Side-chain substitutions in a minibinder against a bacterial four helix bundle protein

The most distinctive residue of this site is an arginine near the end of a target helix, flanked by a tyrosine and a valine. It has a charged tip that can form hydrogen bonds and a long stem that can lie against nonpolar groups. The target is a bacterial four helix bundle protein, possibly a single domain of it, and the binder is a helical miniprotein of 90 residues.

Target sequence: MGNFKDLRVWQDAMELVVDIYQICRTDAFARDYGLRDQLQRSAVSIPSNIAEGDERGTNKESIRFFNIAKGSVAETITQLLIAYRVGYLDEKELHQLEEKAEKIRASLKNLIKARKNTSYR

Starting binder: GLEELLRRVERAIRAAERTRRRLAREGRDLDEIDFVVKGLHNIAAQLRAYIAIERASGPSPKAESDDAKILRVLQDRFDSLMATLRELQQ

Structure prediction before any mutation:
């Protein structure tokens, strides 16, 4: 079947993870272990569940994992907005990360829709 | 808004917990309902945290736009979990 590492959405998710780990190294995040941990875990969950979905043998199972990944993107966006509101990110940092996350979310939404509309054998 | 969505999520948690108890009594697989329950609790926690920050911080220049973004994102996730819950309730 496919190598999930060739999926553009997986590659984009990996880039987002790296960017999130970089912002989490700042002094702004040093005191808020709770938010930092949640953000890193939700971010890592995105490419993990994309890979799991790509490795499944049925469209139904693939869609389930892509939905888990999409939920993790939503969690990541929310946590980025919280980080902005509490002053850990400036507006430029938020915009760059949010734009990447929204692109991934849109790609997953389209992928799920395509899998529902087709009967791959 | 955000507080209305939170109330809806809280009601959905109660419904999902009832469904979980029924599925458990029937000896059925609990993986999907556990995913739904966990996801709903996560949405509620995020809403509570954001609402608390809103109340403590006062308005920012983009507070209304940020509220709309949070609402859209969490509403989408809530709708997805509710679709799964409805399937499990059949």
């Amino acid at each position: 079947m496919g190598n999930f590492k060739d999926l553009r959405v997986w590659q984009d998710a990996m880039e987002l993870v790296v960017d999130i780990y970089q912002i989490c190294r700042t002094d702004a995040f040093a005191r808020d272990y709770g938010l930092r941990d949640q953000l890193q875990r939700s971010a890592v969950s995105i490419p993990s569940n994309i890979a799991e979905g790509d490795e499944r043998g049925t469209n139904k199972e693939s869609i389930r994992f892509f939905n888990i990944a999409k939920g993790s993107v939503a969690e990541t966006i929310t946590q980025l907005l919280i980080a902005y509101r509490v002053g850990y990110l400036d507006e430029k940092e938020l915009h760059q990360l949010e734009e990447k996350a929204e692109k991934i979310r849109a790609s997953l939404k389209n992928l799920i829709k395509a899998r529902k509309n087709t009967s791959y054998r | 808004g955000l507080e209305e969505l939170l109330r809806r999520v809280e009601r959905a948690i109660r419904a999902a917990e009832r469904t979980r108890r029924r599925l458990a009594r029937e000896g059925r697989d609990l993986d999907e309902i556990d995913f739904v329950v966990k996801g709903l609790h996560n949405i509620a926690a995020q809403l509570r945290a954001y609402i608390a920050i809103e109340r403590a911080s006062g308005p920012s220049p983009k507070a209304e736009s940020d509220d709309a973004k949070i609402l859209r994102v969490l509403q989408d996730r809530f709708d997805s979990l509710m679709a799964t819950l409805r399937e499990l309730q059949q």

Nothing here comes from experiment: the structures and the binding effects are all computational predictions. Each step makes one substitution in the binder and is compared with the parent, meaning the best design up to that point.

Step 1. S57A, in binder helix 2, scores about level with the parent. Alanine removes the serine hydroxyl and generally suits a helix better. However, neither the starting design nor this variant can be placed reliably on the target, so there are no contacts to compare. S57 stays.

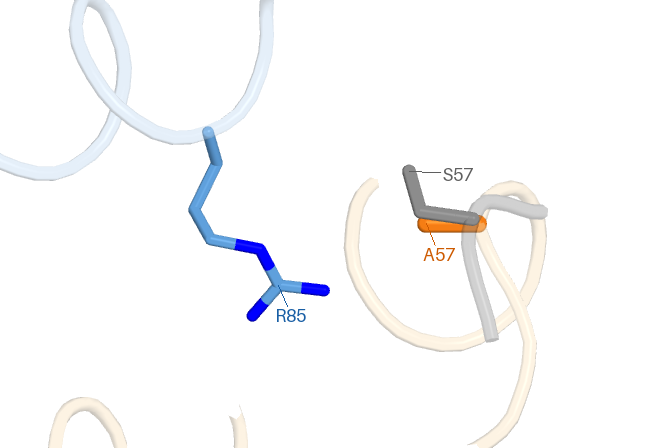
S57A with target R85, showing the old side chain in gray, the new one in orange and the target residue in blue. Only one of the repeated predictions is pictured each time, with dashes for its possible hydrogen bonds; some don't hold up in repeat predictions, and the text doesn't count them.

Step 2. Y50D, in helix 2, is disfavored by the calculation. A large aromatic side chain gives way to a short acid, which offers less surface to bury and is a poorer helix former. Either could matter, but the binding geometry is uncertain both before and after, so this is inference from chemistry alone. The parent keeps Y50.

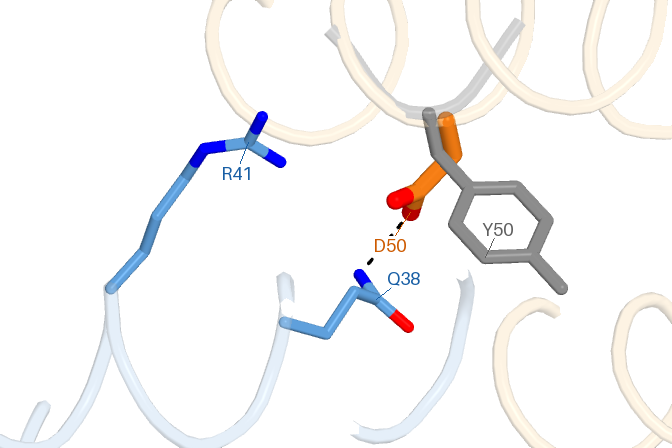
Y50D with target Q38 and R41, the old binder superimposed on the new pose.

Step 3. E54Q, also in helix 2, leaves the ranking essentially unchanged. Glutamine keeps the length of glutamate while removing its charge, and in the variant it just grazes target R85. The parent has no dependable placement to compare this with, and the substitution is not carried forward.

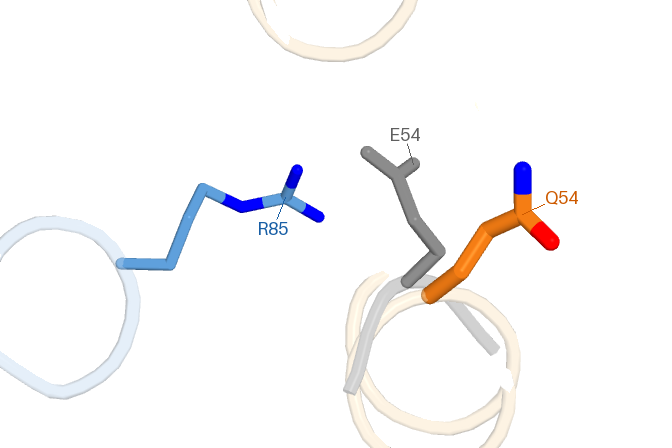
E54Q, shown with target R85.

Step 4. D76Q, in helix 3, ranks worse than the parent. It exchanges a short acid for a longer, neutral amide. The target site includes the basic residues R105 and K109, so the loss of a complementary charge is a plausible cause, although neither model settles on the target well enough to show it. D76 is retained.

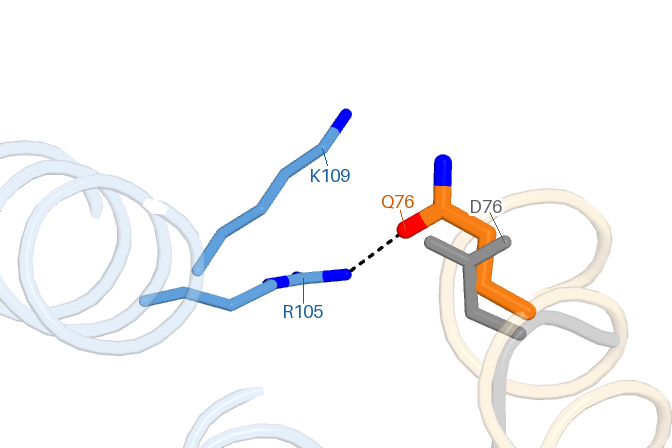
D76Q, shown with target R105 and K109.

Step 5. I53L, in helix 2, scores much the same as the parent. The two side chains are hydrophobic and equal in size, differing in where they branch. The binder's position remains unresolved with either, and the starting design continues as the parent.

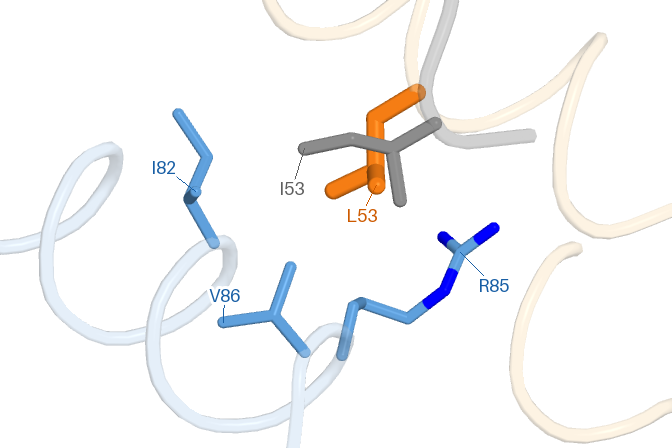
I53L with target I82, R85 and V86.

Step 6. F35D, earlier in helix 2, scores far above the parent. With phenylalanine the binder has no well-defined position, whereas D35 forms a salt bridge with target R64 and rests against both R64 and I68. The likely explanation is that the carboxylate gives the arginine a charge partner that a phenyl ring cannot supply, helping to fix the helix in one orientation. F35D is carried forward.

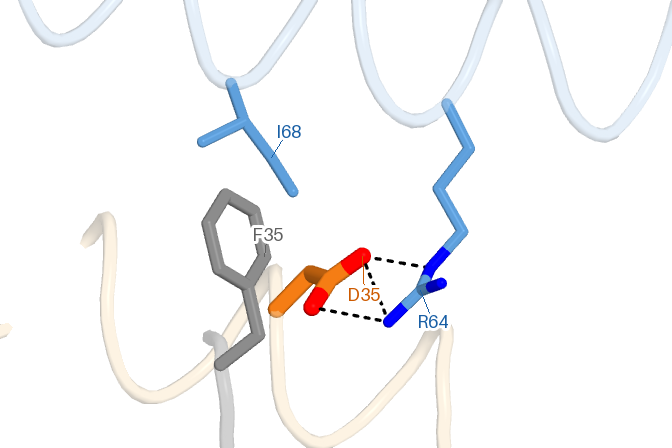
F35D with target R64 and I68.

Step 7. A49Q, in helix 2, is favored by the calculation. The alanine only brushes target I82, while glutamine lies against it and reaches target Q38 and Q79 with hydrogen bonds. An amide can both donate and accept, which seems well suited to glutamines sitting beside a hydrophobic residue. Elsewhere, binder D66 loses its packing against target L81, but the balance is positive and A49Q joins F35D in the parent.

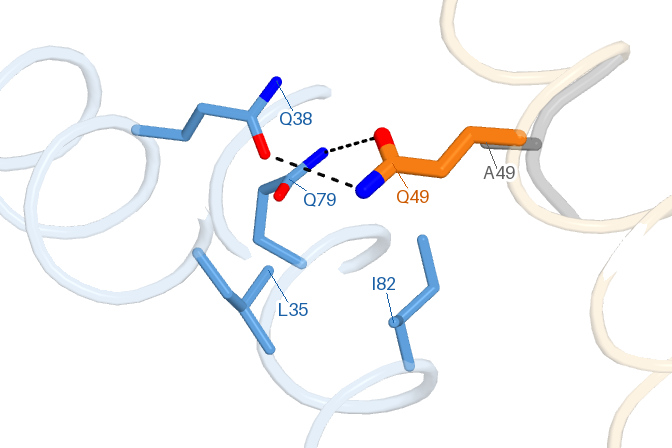
A49Q with target L35, Q38, Q79 and I82.

Step 8. E54S, in helix 2, ranks alongside the parent. Glutamate and serine each make only marginal contact with target R85 in these models, so shortening the side chain apparently gives up little. Binder D67 gains a salt bridge to R85 in the variant, with no evident benefit to the ranking. E54 stays.

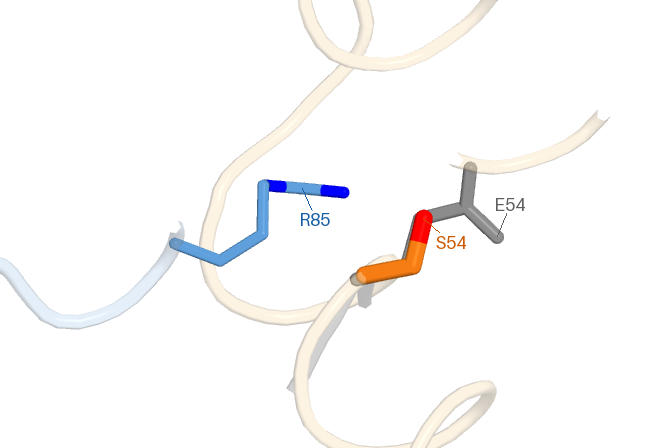
E54S, shown with target R85.

Step 9. D35W, in helix 2, ranks far worse than the parent. Aspartate leans on target R64 and pairs with its charge; tryptophan gives up both interactions and lies against target N67 and I68. The salt bridge from binder E32 to target K60 also disappears, as does the hydrogen bond from binder Q49 to target Q79. Taken with the phenylalanine result, this suggests that aromatic bulk is a poor replacement for a small acid here, though size and charge are not separated. D35 is kept.

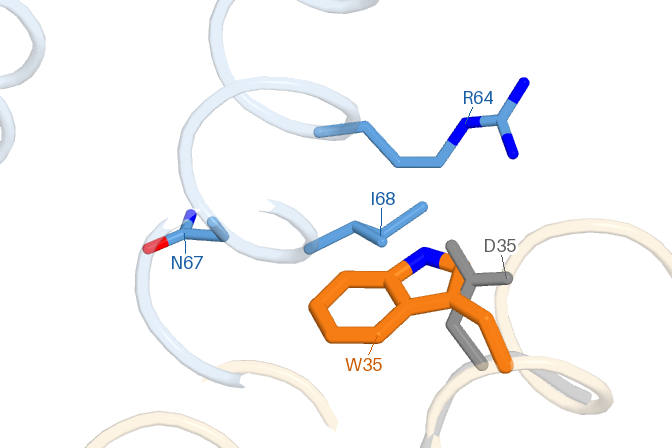
D35W with target R64, N67 and I68.

Step 10. Q46L, in the middle of helix 2, is neither favored nor disfavored. Glutamine sits against target E75 and T78, and leucine keeps those neighbors while adding Q79. Meanwhile, binder Q49 loses its hydrogen bond to Q79, and binder I70 its packing against T78. The gains and losses may simply cancel, and the parent retains Q46.

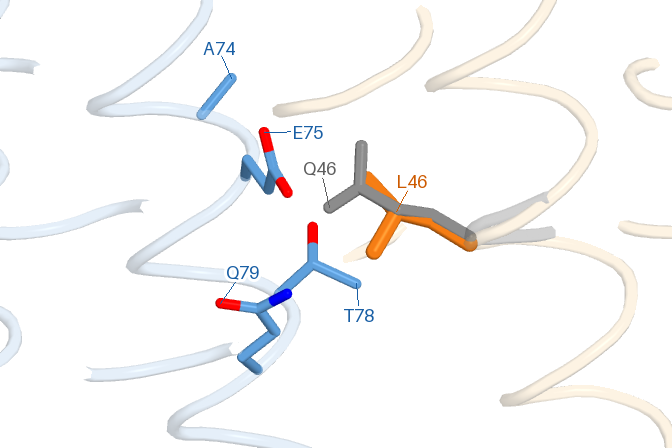
Q46L with target A74, E75, T78 and Q79.

Step 11. D66V, in helix 3, scores above the parent. Aspartate only skims target L81, Y84 and R85, whereas valine nestles against them. A leucine, an aromatic ring and an arginine stem make a largely nonpolar surface, which probably accepts methyl groups more readily than a carboxylate that must shed water.

The surroundings shift too. Binder K62 gains a hydrogen bond to the Y84 backbone and contact with R85, while binder Y50 trades its hydrogen bond to R85 for packing. Farther away, binder E32 loses its salt bridge to target K60, and binder D35 its packing against target R64. D66V is carried forward with F35D and A49Q.

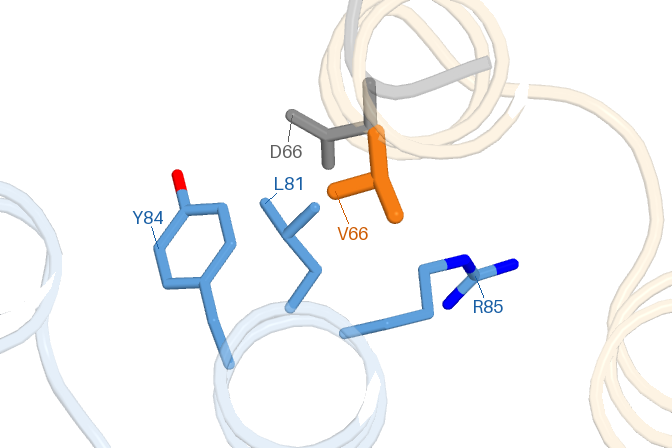
D66V with target L81, Y84 and R85.

Step 12. E32L, near the beginning of helix 2, makes no appreciable difference to the ranking. In this parent the glutamate is only loosely in touch with target K60 and R64, and leucine settles against R64. Binder Q46 switches its hydrogen bond from the backbone of target E75 to Q79, and binder V73 loses its packing against target I77. This looks like an even exchange, and E32 stays.

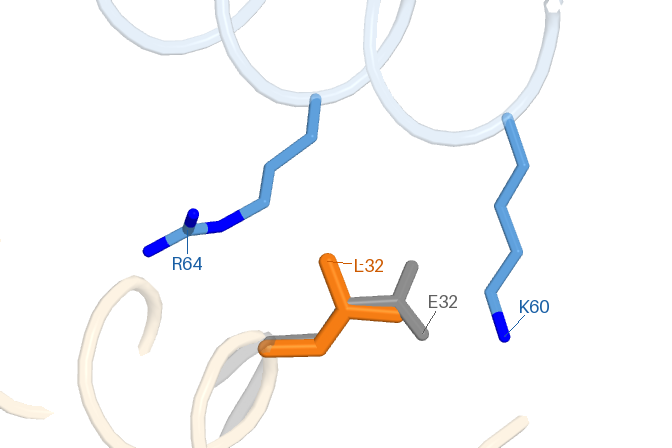
E32L with target K60 and R64.

Step 13. L74V, in helix 3, scores on a par with the parent. Both side chains hardly reach target T78, which may be why the smaller one is tolerated. Binder N42 gains packing against target E75, while binder Q49 loses its hydrogen bond to target Q79 and its fit against I82. The contacts do not explain why those losses cost so little. The parent is unchanged.

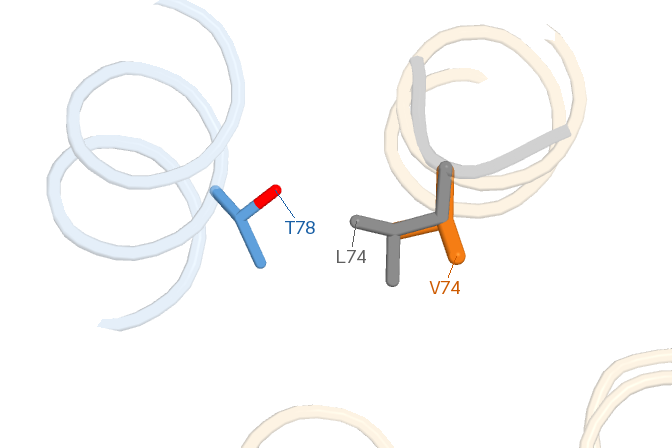
L74V, shown with target T78.

Step 14. K62V, early in helix 3, ranks about the same as the parent. Lysine lies against target Y84 and R85 and donates a hydrogen bond to the Y84 backbone. Valine preserves the packing without that bond, suggesting that the bond adds little to predicted binding. K62 remains.

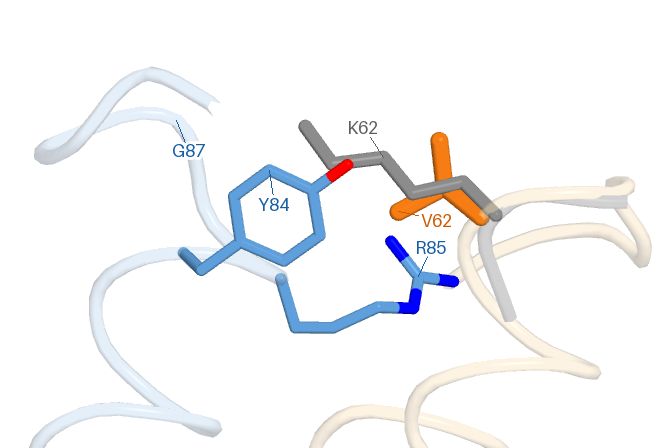
K62V with target Y84, R85 and G87.

Step 15. R77K, in helix 3, comes out even with the parent. Arginine covers target G71 and A74, small residues that leave room for a long side chain. Lysine does the same and adds a hydrogen bond to the G71 backbone, which may gain little over bonding to water. The substitution is not adopted.

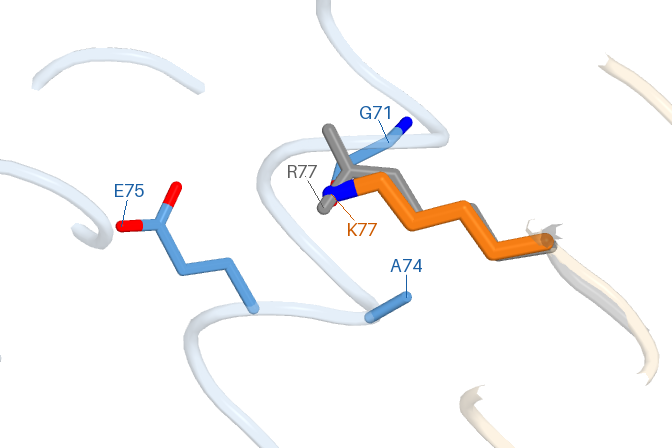
R77K with target G71, A74 and E75.

Step 16. E54K, in helix 2, scores neither clearly above nor below the parent. Here the glutamate has a salt bridge to target R85, and lysine keeps only a glancing contact. Binder Y50 gains a hydrogen bond to R85, which might compensate, while binder V73 loses its packing against target I77. Tolerance of a charge reversal suggests that this salt bridge contributes little. E54 is left in place.

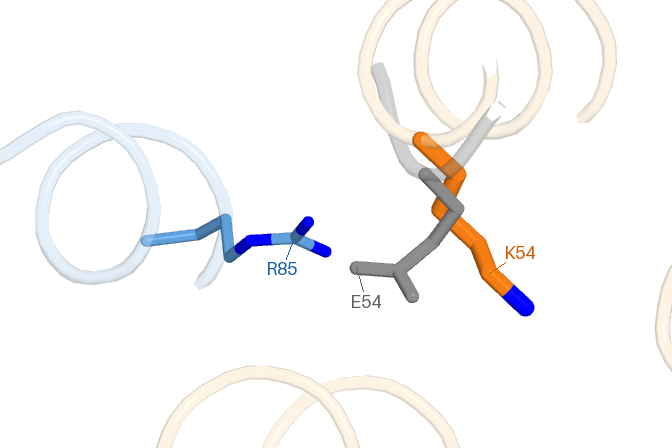
E54K, shown with target R85.

The best design overall is the one from step 11, carrying F35D, A49Q and D66V. It ranks far better than the start, and its interface is predicted with confidence.

Final binder: GLEELLRRVERAIRAAERTRRRLAREGRDLDEIDDVVKGLHNIAAQLRQYIAIERASGPSPKAESVDAKILRVLQDRFDSLMATLRELQQ

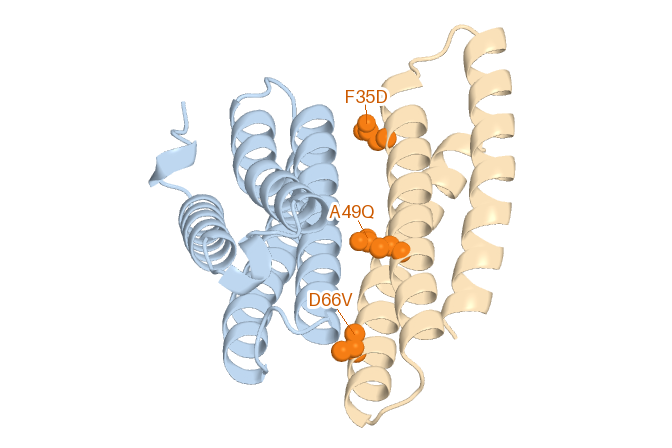
The whole final complex, with the target in pale blue, the binder in pale orange and the side chains that differ from the start as orange spheres.

What the predictions favor against this target is a pair of helices that matches the surface patch by patch. The largest effect is at binder position 35, where a small acid pairs with target R64 beside I68. Position 49 does better with an amide long enough to reach target Q38 and Q79 while resting on I82. Position 66 does better with a compact hydrophobic side chain against target L81, Y84 and R85. A nearby arginine is therefore not enough to call for an acid: aspartate is preferred at 35, but ranks below valine at 66.

Around these positions, the modelled interface has binder Y50 against target I82 and R85, I53 against V86, I70 against T78 and L81, and V73 against A74 and I77. Binder N42 and Q46 form hydrogen bonds with target E75, while binder K69 pairs with target E98 and binder D76 with target R105 and K109. The calculation prefers the aromatic ring at 50 and the acid at 76 to the replacements tried, though both comparisons come from designs with uncertain placement. Binder positions 32, 46, 53, 54, 57, 62, 74 and 77 tolerate the substitutions tested without clear gain, even where a new contact appears. For predicted binding, the things to avoid are a bulky aromatic at 35, a side chain as short as alanine at 49, aspartate at 50 or 66, and exchanging the acid at 76 for glutamine.